# Mutating a minibinder against CheD

The target is a probable chemoreceptor glutamine deamidase, CheD, from a Bacillota bacterium. Its binding site is made mostly of loops and strands, with a mixture of polar, aromatic and aliphatic side chains.

Target sequence: MILEDRNITTIYSGEYYISDDPHVVIYTLLGSCIAVCLYDELNCIGGMNHFMLPQAVEGQHLKEGCYGLQSLELMIKDLLNQGARYQNLKAKIFGGGKMVGFSSQKNDISLANIRFALKYLESKQIPIIAKELGGTLGRKIYYVLADHSVYVQRLNREVNFSDGSRPVK

Starting sequence of the 86-residue minibinder: MAVKNMSLEELIKFGEEHFKKTGADVSGFKALLENKELMERLKKFVEEKRKEYGSDEEVKSALLEALQIFARRGLEAAEERRRRRQ

Predicted complex (target, then binder):
Amino acid sequence: MILEDRNITTIYSGEYYISDDPHVVIYTLLGSCIAVCLYDELNCIGGMNHFMLPQAVEGQHLKEGCYGLQSLELMIKDLLNQGARYQNLKAKIFGGGKMVGFSSQKNDISLANIRFALKYLESKQIPIIAKELGGTLGRKIYYVLADHSVYVQRLNREVNFSDGSRPVK
Amino acid sequence: MAVKNMSLEELIKFGEEHFKKTGADVSGFKALLENKELMERLKKFVEEKRKEYGSDEEVKSALLEALQIFARRGLEAAEERRRRRQ
Repeated sequence: MILEDRNITTIYSGEYYISDDPHVVIYTLLGSCIAVCLYDELNCIGGMNHFMLPQAVEGQHLKEGCYGLQSLELMIKDLLNQGARYQNLKAKIFGGGKMVGFSSQKNDISLANIRFALKYLESKQIPIIAKELGGTLGRKIYYVLADHSVYVQRLNREVNFSDGSRPVK
Repeated sequence: MAVKNMSLEELIKFGEEHFKKTGADVSGFKALLENKELMERLKKFVEEKRKEYGSDEEVKSALLEALQIFARRGLEAAEERRRRRQ
């Protein structure tokens, strides 16, 4: 098990965590949300966030880049304060599974999350080194601080919100 | 209290408190509570995920994401009702 002798730190939607400790693994479980791993391999520090675009305010459309990434902006600021250099930052990005069982089915929150995150990283000129986005499966994400590798375990389709029958077990 | 043992109303309050700490707008949780259809669908989702996952951490993660989506749908439905009354 690659996680032997590791300290697992779990984050949930809306949270982020940064560390320079090579024994740390940051873990999260994703449905339609996005996890962004940001790291500076030269200064040996990194972090992961877990976000979804904020809810629309009454009658207003959510503007790209205005919201939703406050945790990502805070994480970048925190990384820089702890010794990362902006020009060294690299990203790995995961998530954005569809909630196929939700009755509207025209709700593309997962696609909106994906497009927003990609556009944000591009606008900040942070290169995306790896990505695994979309689909209909949930994902367990393990970001290993020691070497900045990310392990992805895909779940079965039962992670989707559904009102239909599915295997129990 | 563990998330897997919360009532539906306790779970919604827990989610509201969680996202308020992140600075997010939480007005959708009230709209969700006022929407009987969405509450029934959330109840079924919660029952499903409690059976599917073995750990409280996994259940908590799935439910927090779902609460964001359901709250968003609650606001959208309320706005649709207001626009149709115009």

All complexes here are modeled, and the binding outcomes drawn from them are predictions, not measurements. Each step mutates the current lead, meaning the best design so far, and is compared with it. Mutations always refer to the binder.

## Step 1: G28L

G28L, in helix 2, comes out far behind in the prediction. Neither glycine nor leucine makes a lasting contact with the target, yet the binder shifts and its Glu65 no longer rests against CheD's His50. The effect seems indirect: a bulky side chain may disturb the binder's own fold. The starting design remains the current lead.

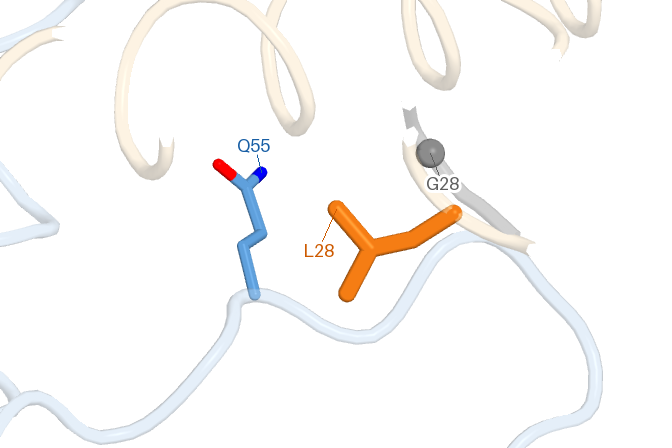
G28L with target Gln55, showing the old side chain in gray, the new one in orange and the target in blue. Throughout, dashed lines are the polar contacts of just the one model drawn; the text goes by what most predictions agree on, which may be fewer bonds.

## Step 2: H18W and E57L

Together, H18W in helix 1 and E57L in helix 4 are strongly disfavored by the calculation. In the current lead, His18 hydrogen-bonds to the backbone of target Ser13 and lies against target Glu15, while binder Glu57 touches target Thr10. The variant cannot be placed reliably, so its contacts are unknown and neither mutation can be blamed alone. Both are discarded.

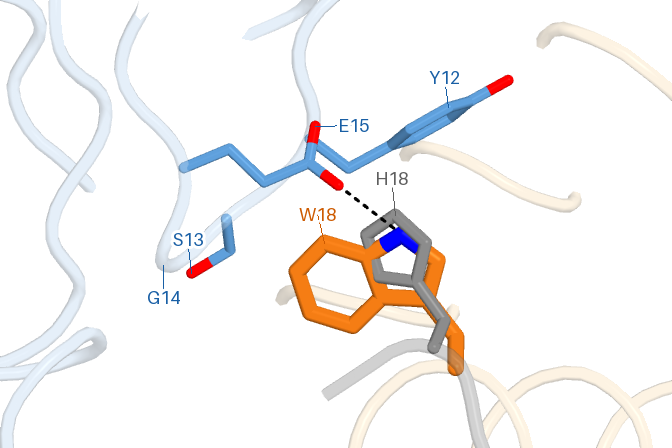
H18W with target Tyr12, Ser13, Gly14 and Glu15.

## Step 3: F45Y

With F45Y, in helix 3, predicted binding is essentially unchanged. Either ring lies against target Met99, and the added hydroxyl finds no partner on CheD. Elsewhere, binder Glu65 loses its hydrogen bond to the backbone of target Cys33 without evident cost. The current lead keeps Phe45.

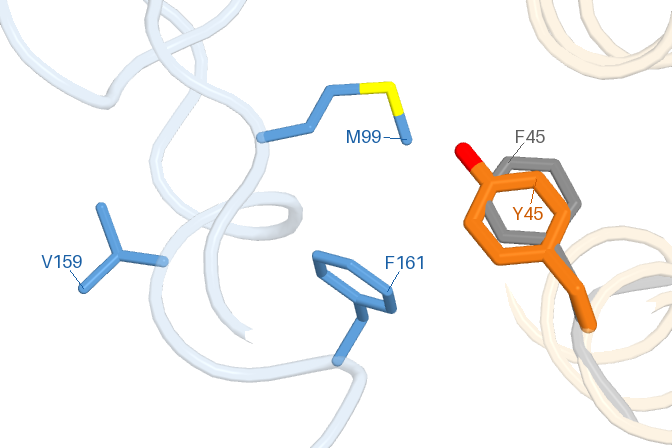
F45Y with target Met99, Val159 and Phe161.

## Step 4: R41H and K49M

The helix 3 pair R41H and K49M is predicted to weaken binding. The binder's long Arg41 reaches target Phe102, whereas histidine only grazes it. Binder position 49 has no persistent target contact as lysine or methionine. Lost reach is a plausible cause, although an indirect effect of K49M cannot be excluded. Neither mutation is kept.

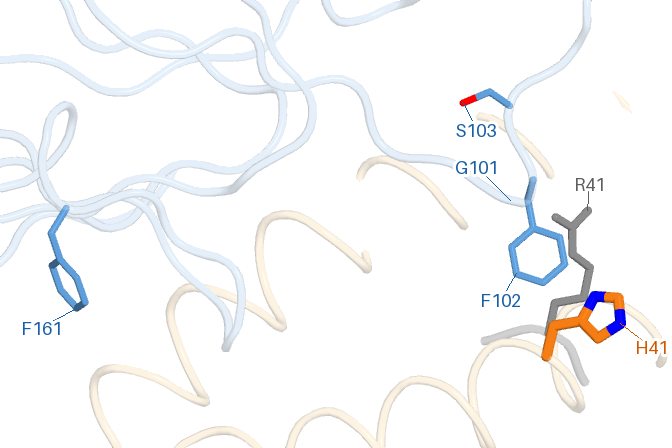
R41H with target Gly101, Phe102, Ser103 and Phe161.

## Step 5: R82Y

A binder carrying R82Y, in helix 4, is much less likely to bind, by the model. Its Arg82 has no regular target partner, while tyrosine meets target Pro54 and Ala112 and hydrogen-bonds to the backbone of target Phe116. The binder shifts, and its Glu48 gains a salt bridge to target Arg157.

Meanwhile, binder Ser61 loses its hydrogen bond to the backbone of target Leu29, and binder Ile69 leaves target Met52. The new contacts apparently fail to repay the disturbance to the existing interface, and Arg82 stays.

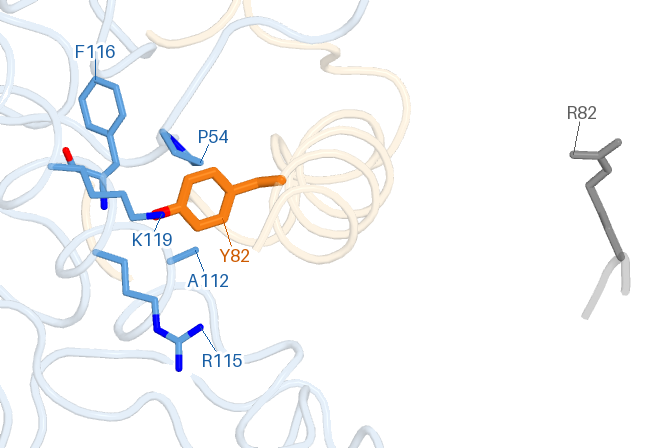
R82Y with target Pro54, Ala112 and Phe116, the old binder overlaid on the variant's pose.

## Step 6: S61A and R73Y

Combining S61A and R73Y, both in helix 4, reduces predicted binding. Alanine retains serine's contacts with target Tyr12 and Leu29 but lacks the hydroxyl to bond to the Leu29 backbone. Tyrosine retains arginine's contact with target Phe102 and adds target Ile109.

The binder also moves, bringing its Glu76 against target Gln55 and drawing its Tyr53 away from target Leu29. This repositioning may matter more than any individual bond, but cannot be traced to either mutation alone. Both are dropped.

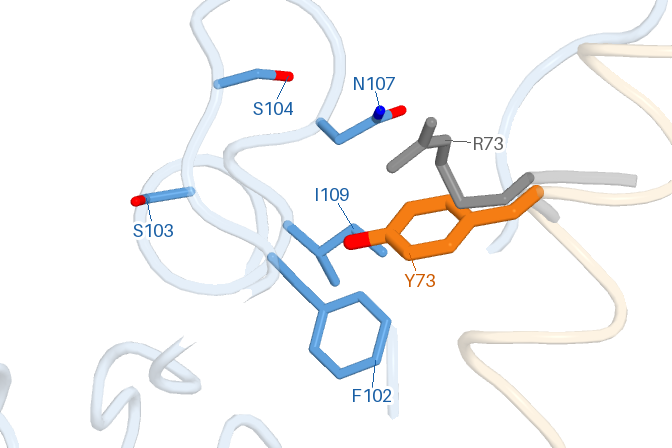
R73Y with target Phe102, Asn107 and Ile109.

## Step 7: E58D

E58D, in helix 4, comes out ahead in the prediction. Binder Glu58 forms a salt bridge with target Lys140. Aspartate, shorter by a methylene group, preserves that bridge while adding a hydrogen bond to target Tyr27 and contact with target Leu29. The shorter side chain probably seats the same charge more snugly against these strands. This variant becomes the current lead.

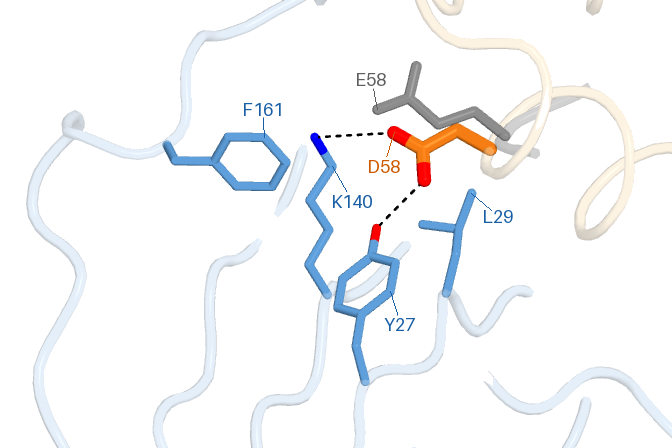
E58D with target Tyr27, Leu29 and Lys140.

## Step 8: Y53F and S61G

Y53F, in a loop, and S61G, in helix 4, together improve predicted binding. Phenylalanine keeps tyrosine's contacts with target Leu29 and Leu155, a nonpolar patch suited to a plain ring. Glycine gives up serine's hydrogen bond and only brushes target Tyr12 and Leu29, so that bond is dispensable here.

Elsewhere, binder Leu38 reaches target Phe102, and binder Glu79 approaches the like charge of the target's Glu58. Removing the hydroxyls may ease the fit against nonpolar surface, but the contacts do not settle the cause or divide the credit. Both mutations join E58D in the current lead.

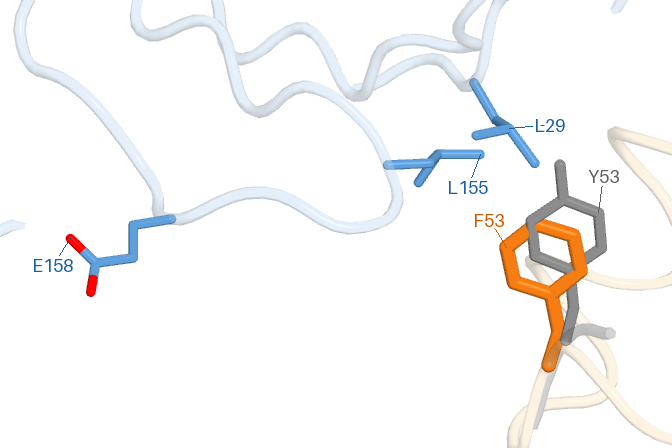
Y53F with target Leu29, Leu155 and Glu158.

## Step 9: E65Y and Q68N

The helix 4 mutations E65Y and Q68N are predicted to weaken binding greatly. Binder Glu65 nestles against a target loop, hydrogen-bonding to the backbone of Gly31, Ser32 and Cys33, and also to target His50. Carboxylates are well suited to such runs of backbone NH groups. Tyrosine replaces this network with a bond to target Ser32 and contacts extending to target Met52, Met99 and Phe102.

Binder Gln68 bonds to target Ser13 and lies against Met52; the shorter asparagine loses the bond and scarcely reaches the methionine. Binder Phe45 and Ile69 also leave target Met99. The lost polar network is a likely contributor, though the pair does not isolate it. Neither mutation is retained.

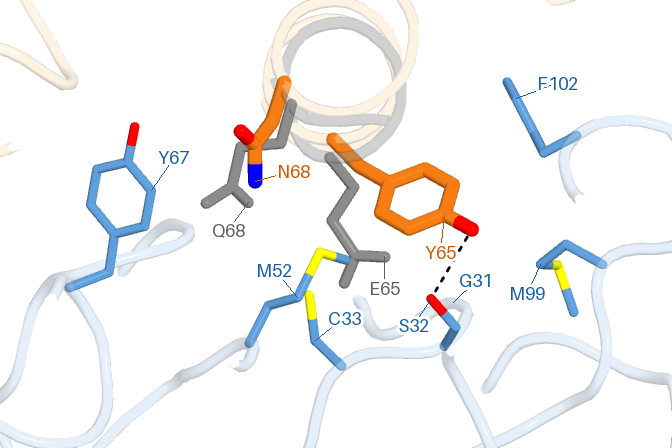
E65Y and Q68N with target Gly31, Ser32, Cys33, Met52, Met99 and Phe102.

## Step 10: H18N

H18N, in helix 1, is disfavored by the calculation. Asparagine is polar but smaller than histidine, and it hardly reaches target Ser13 and Glu15, losing the bond to the Ser13 backbone. Contacts also rearrange around target Met99. The position seems to need histidine's reach and geometry as well as polarity, so His18 stays.

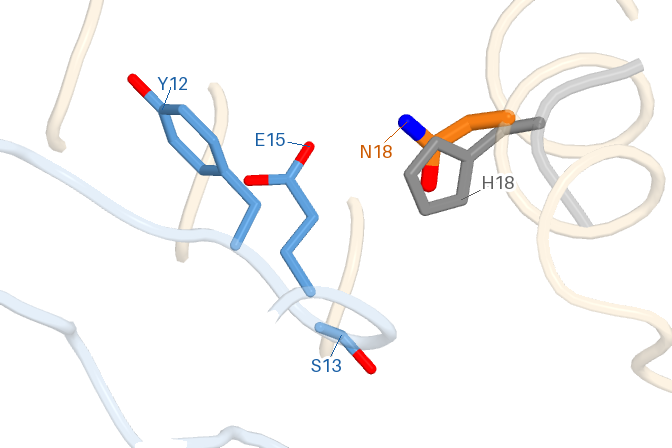
H18N with target Tyr12, Ser13 and Glu15.

## Step 11: R73S

R73S, in helix 4, comes out about level in the prediction. Serine gives up arginine's contact with target Phe102, while binder Glu76 gains a hydrogen bond to target Asn107. Either these changes offset each other or the arginine contact contributes little. The current lead is retained.

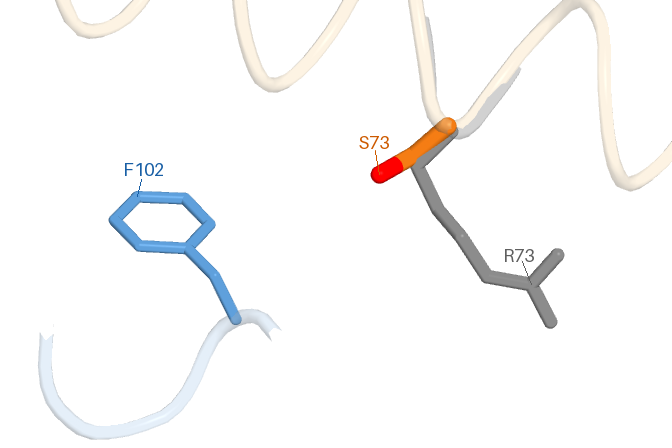
R73S with target Phe102.

## Step 12: G61Y and E65F

With G61Y and E65F in helix 4, predicted binding is sharply reduced. The model finds no dependable placement for the variant, so any explanation rests on the old contacts. Tyrosine may crowd target Tyr12 and Leu29, and phenylalanine cannot reproduce glutamate's hydrogen bonds to the target's Gly31 to Cys33 loop and His50. Both mutations are discarded.

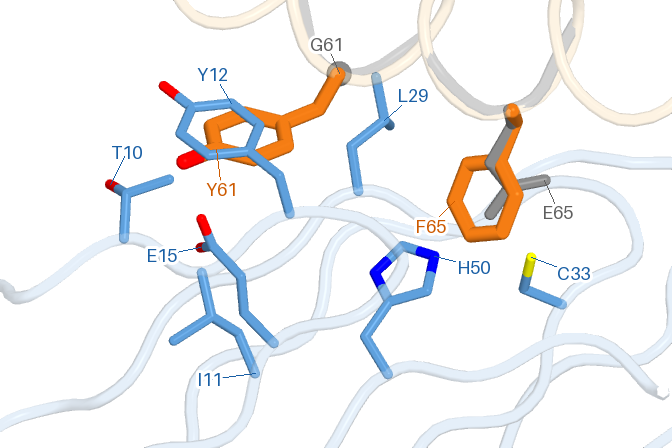
G61Y and E65F overlaid on the earlier design's pose, with target Tyr12, Leu29, Cys33 and His50.

## Step 13: F19Y and L38M

F19Y in helix 1 and L38M in helix 3 leave the design about as likely to bind, by the model. Tyrosine maintains the ring's contact with target Ser13 and adds a hydrogen bond to it, while methionine loses leucine's contact with target Phe102. The effects may cancel, or both may be small. Neither is carried forward.

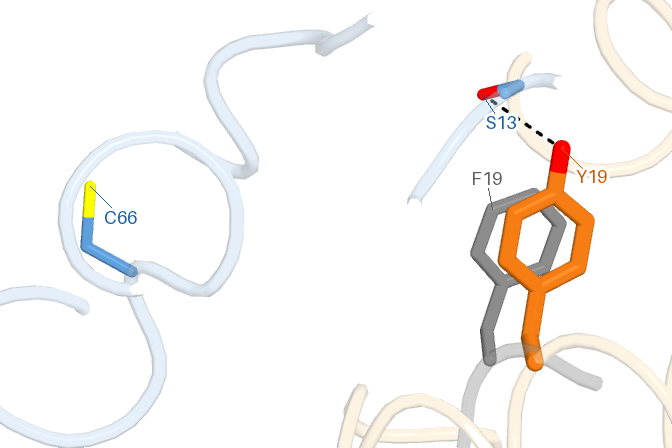
F19Y with target Ser13 and Cys66.

## Step 14: F53W and Q68L

Pairing the loop mutation F53W with Q68L in helix 4 puts the design far behind in the prediction. Despite its size, tryptophan fails to maintain phenylalanine's contacts with target Leu29 and Leu155. Leucine still meets target Met52 but cannot make glutamine's bond to target Ser13, and binder Phe45 parts from target Met99. Any of these losses could contribute, and the current lead stands.

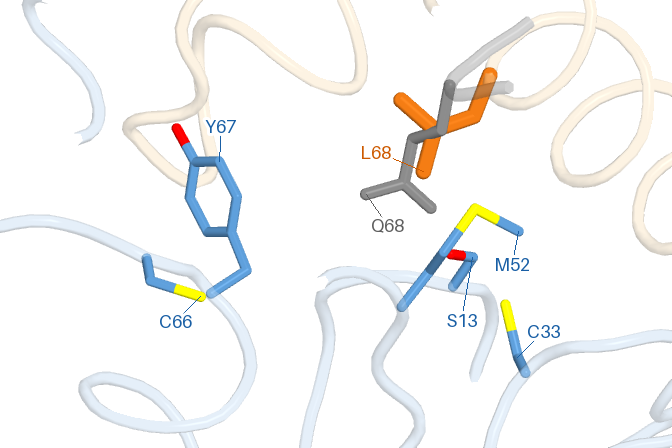
Q68L with target Ser13, Cys33 and Met52.

## Step 15: R72Y

R72Y, in helix 4, is neither clearly favored nor disfavored by the calculation. Arginine lies along target Met52, Gln55 and Ile109 and bonds to the backbone of target Leu53. Tyrosine instead rests on target Pro54 and Gln55, while binder Arg73 takes up the Ile109 contact, perhaps compensating. Arg72 is kept.

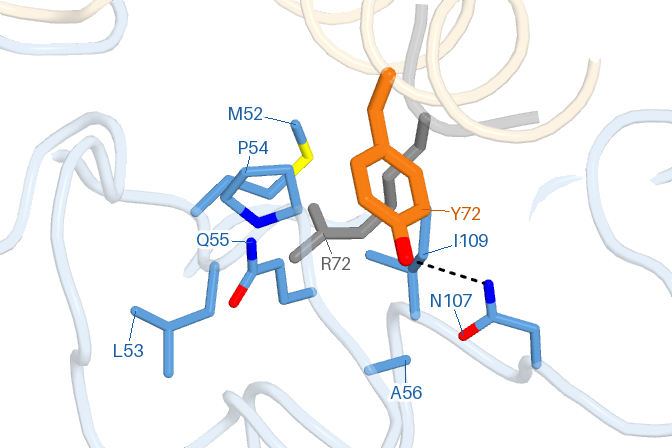
R72Y with target Met52, Leu53, Pro54, Gln55 and Ile109.

## The final design: Y53F, E58D and S61G

The best design carries Y53F, E58D and S61G. It comes out far ahead of the start in the prediction, and its interface is modeled with confidence.

Final sequence: MAVKNMSLEELIKFGEEHFKKTGADVSGFKALLENKELMERLKKFVEEKRKEFGSDEDVKGALLEALQIFARRGLEAAEERRRRRQ

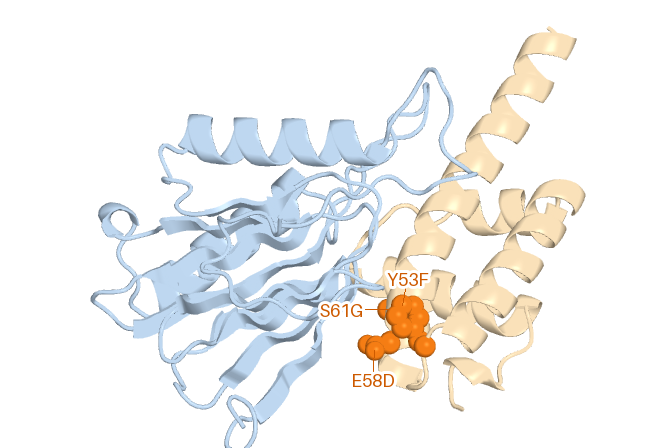
The final complex, with CheD in pale blue, the binder in pale orange and the side chains that differ from the start as orange spheres.

## What CheD wants from a binder

The predictions favor an interface built on binder helix 4. There, Glu65 bonds to the target's Gly31 to Cys33 backbone and His50, and Gln68 reaches target Ser13, although both were changed only in paired mutations. The evidence is more direct for a short acid at binder position 58, facing target Tyr27 and Lys140, and for histidine at position 18 in helix 1.

Around these polar contacts, the favored design sets Phe53 against target Leu29 and Leu155, in combination with glycine at position 61. It covers target Met52, Met99 and Phe102 with nonpolar side chains, including Phe45, Ile69 and Phe70, helped by the long Arg41. Binder positions 45 and 72 tolerate tyrosine, and position 73 tolerates serine.

The predictions argue against leucine at binder position 28, tyrosine at 82, and combinations that put an aromatic ring at 65 or remove the Gln68 hydrogen bond. They also advise against adding peripheral contacts at the cost of shifting the binder on its site.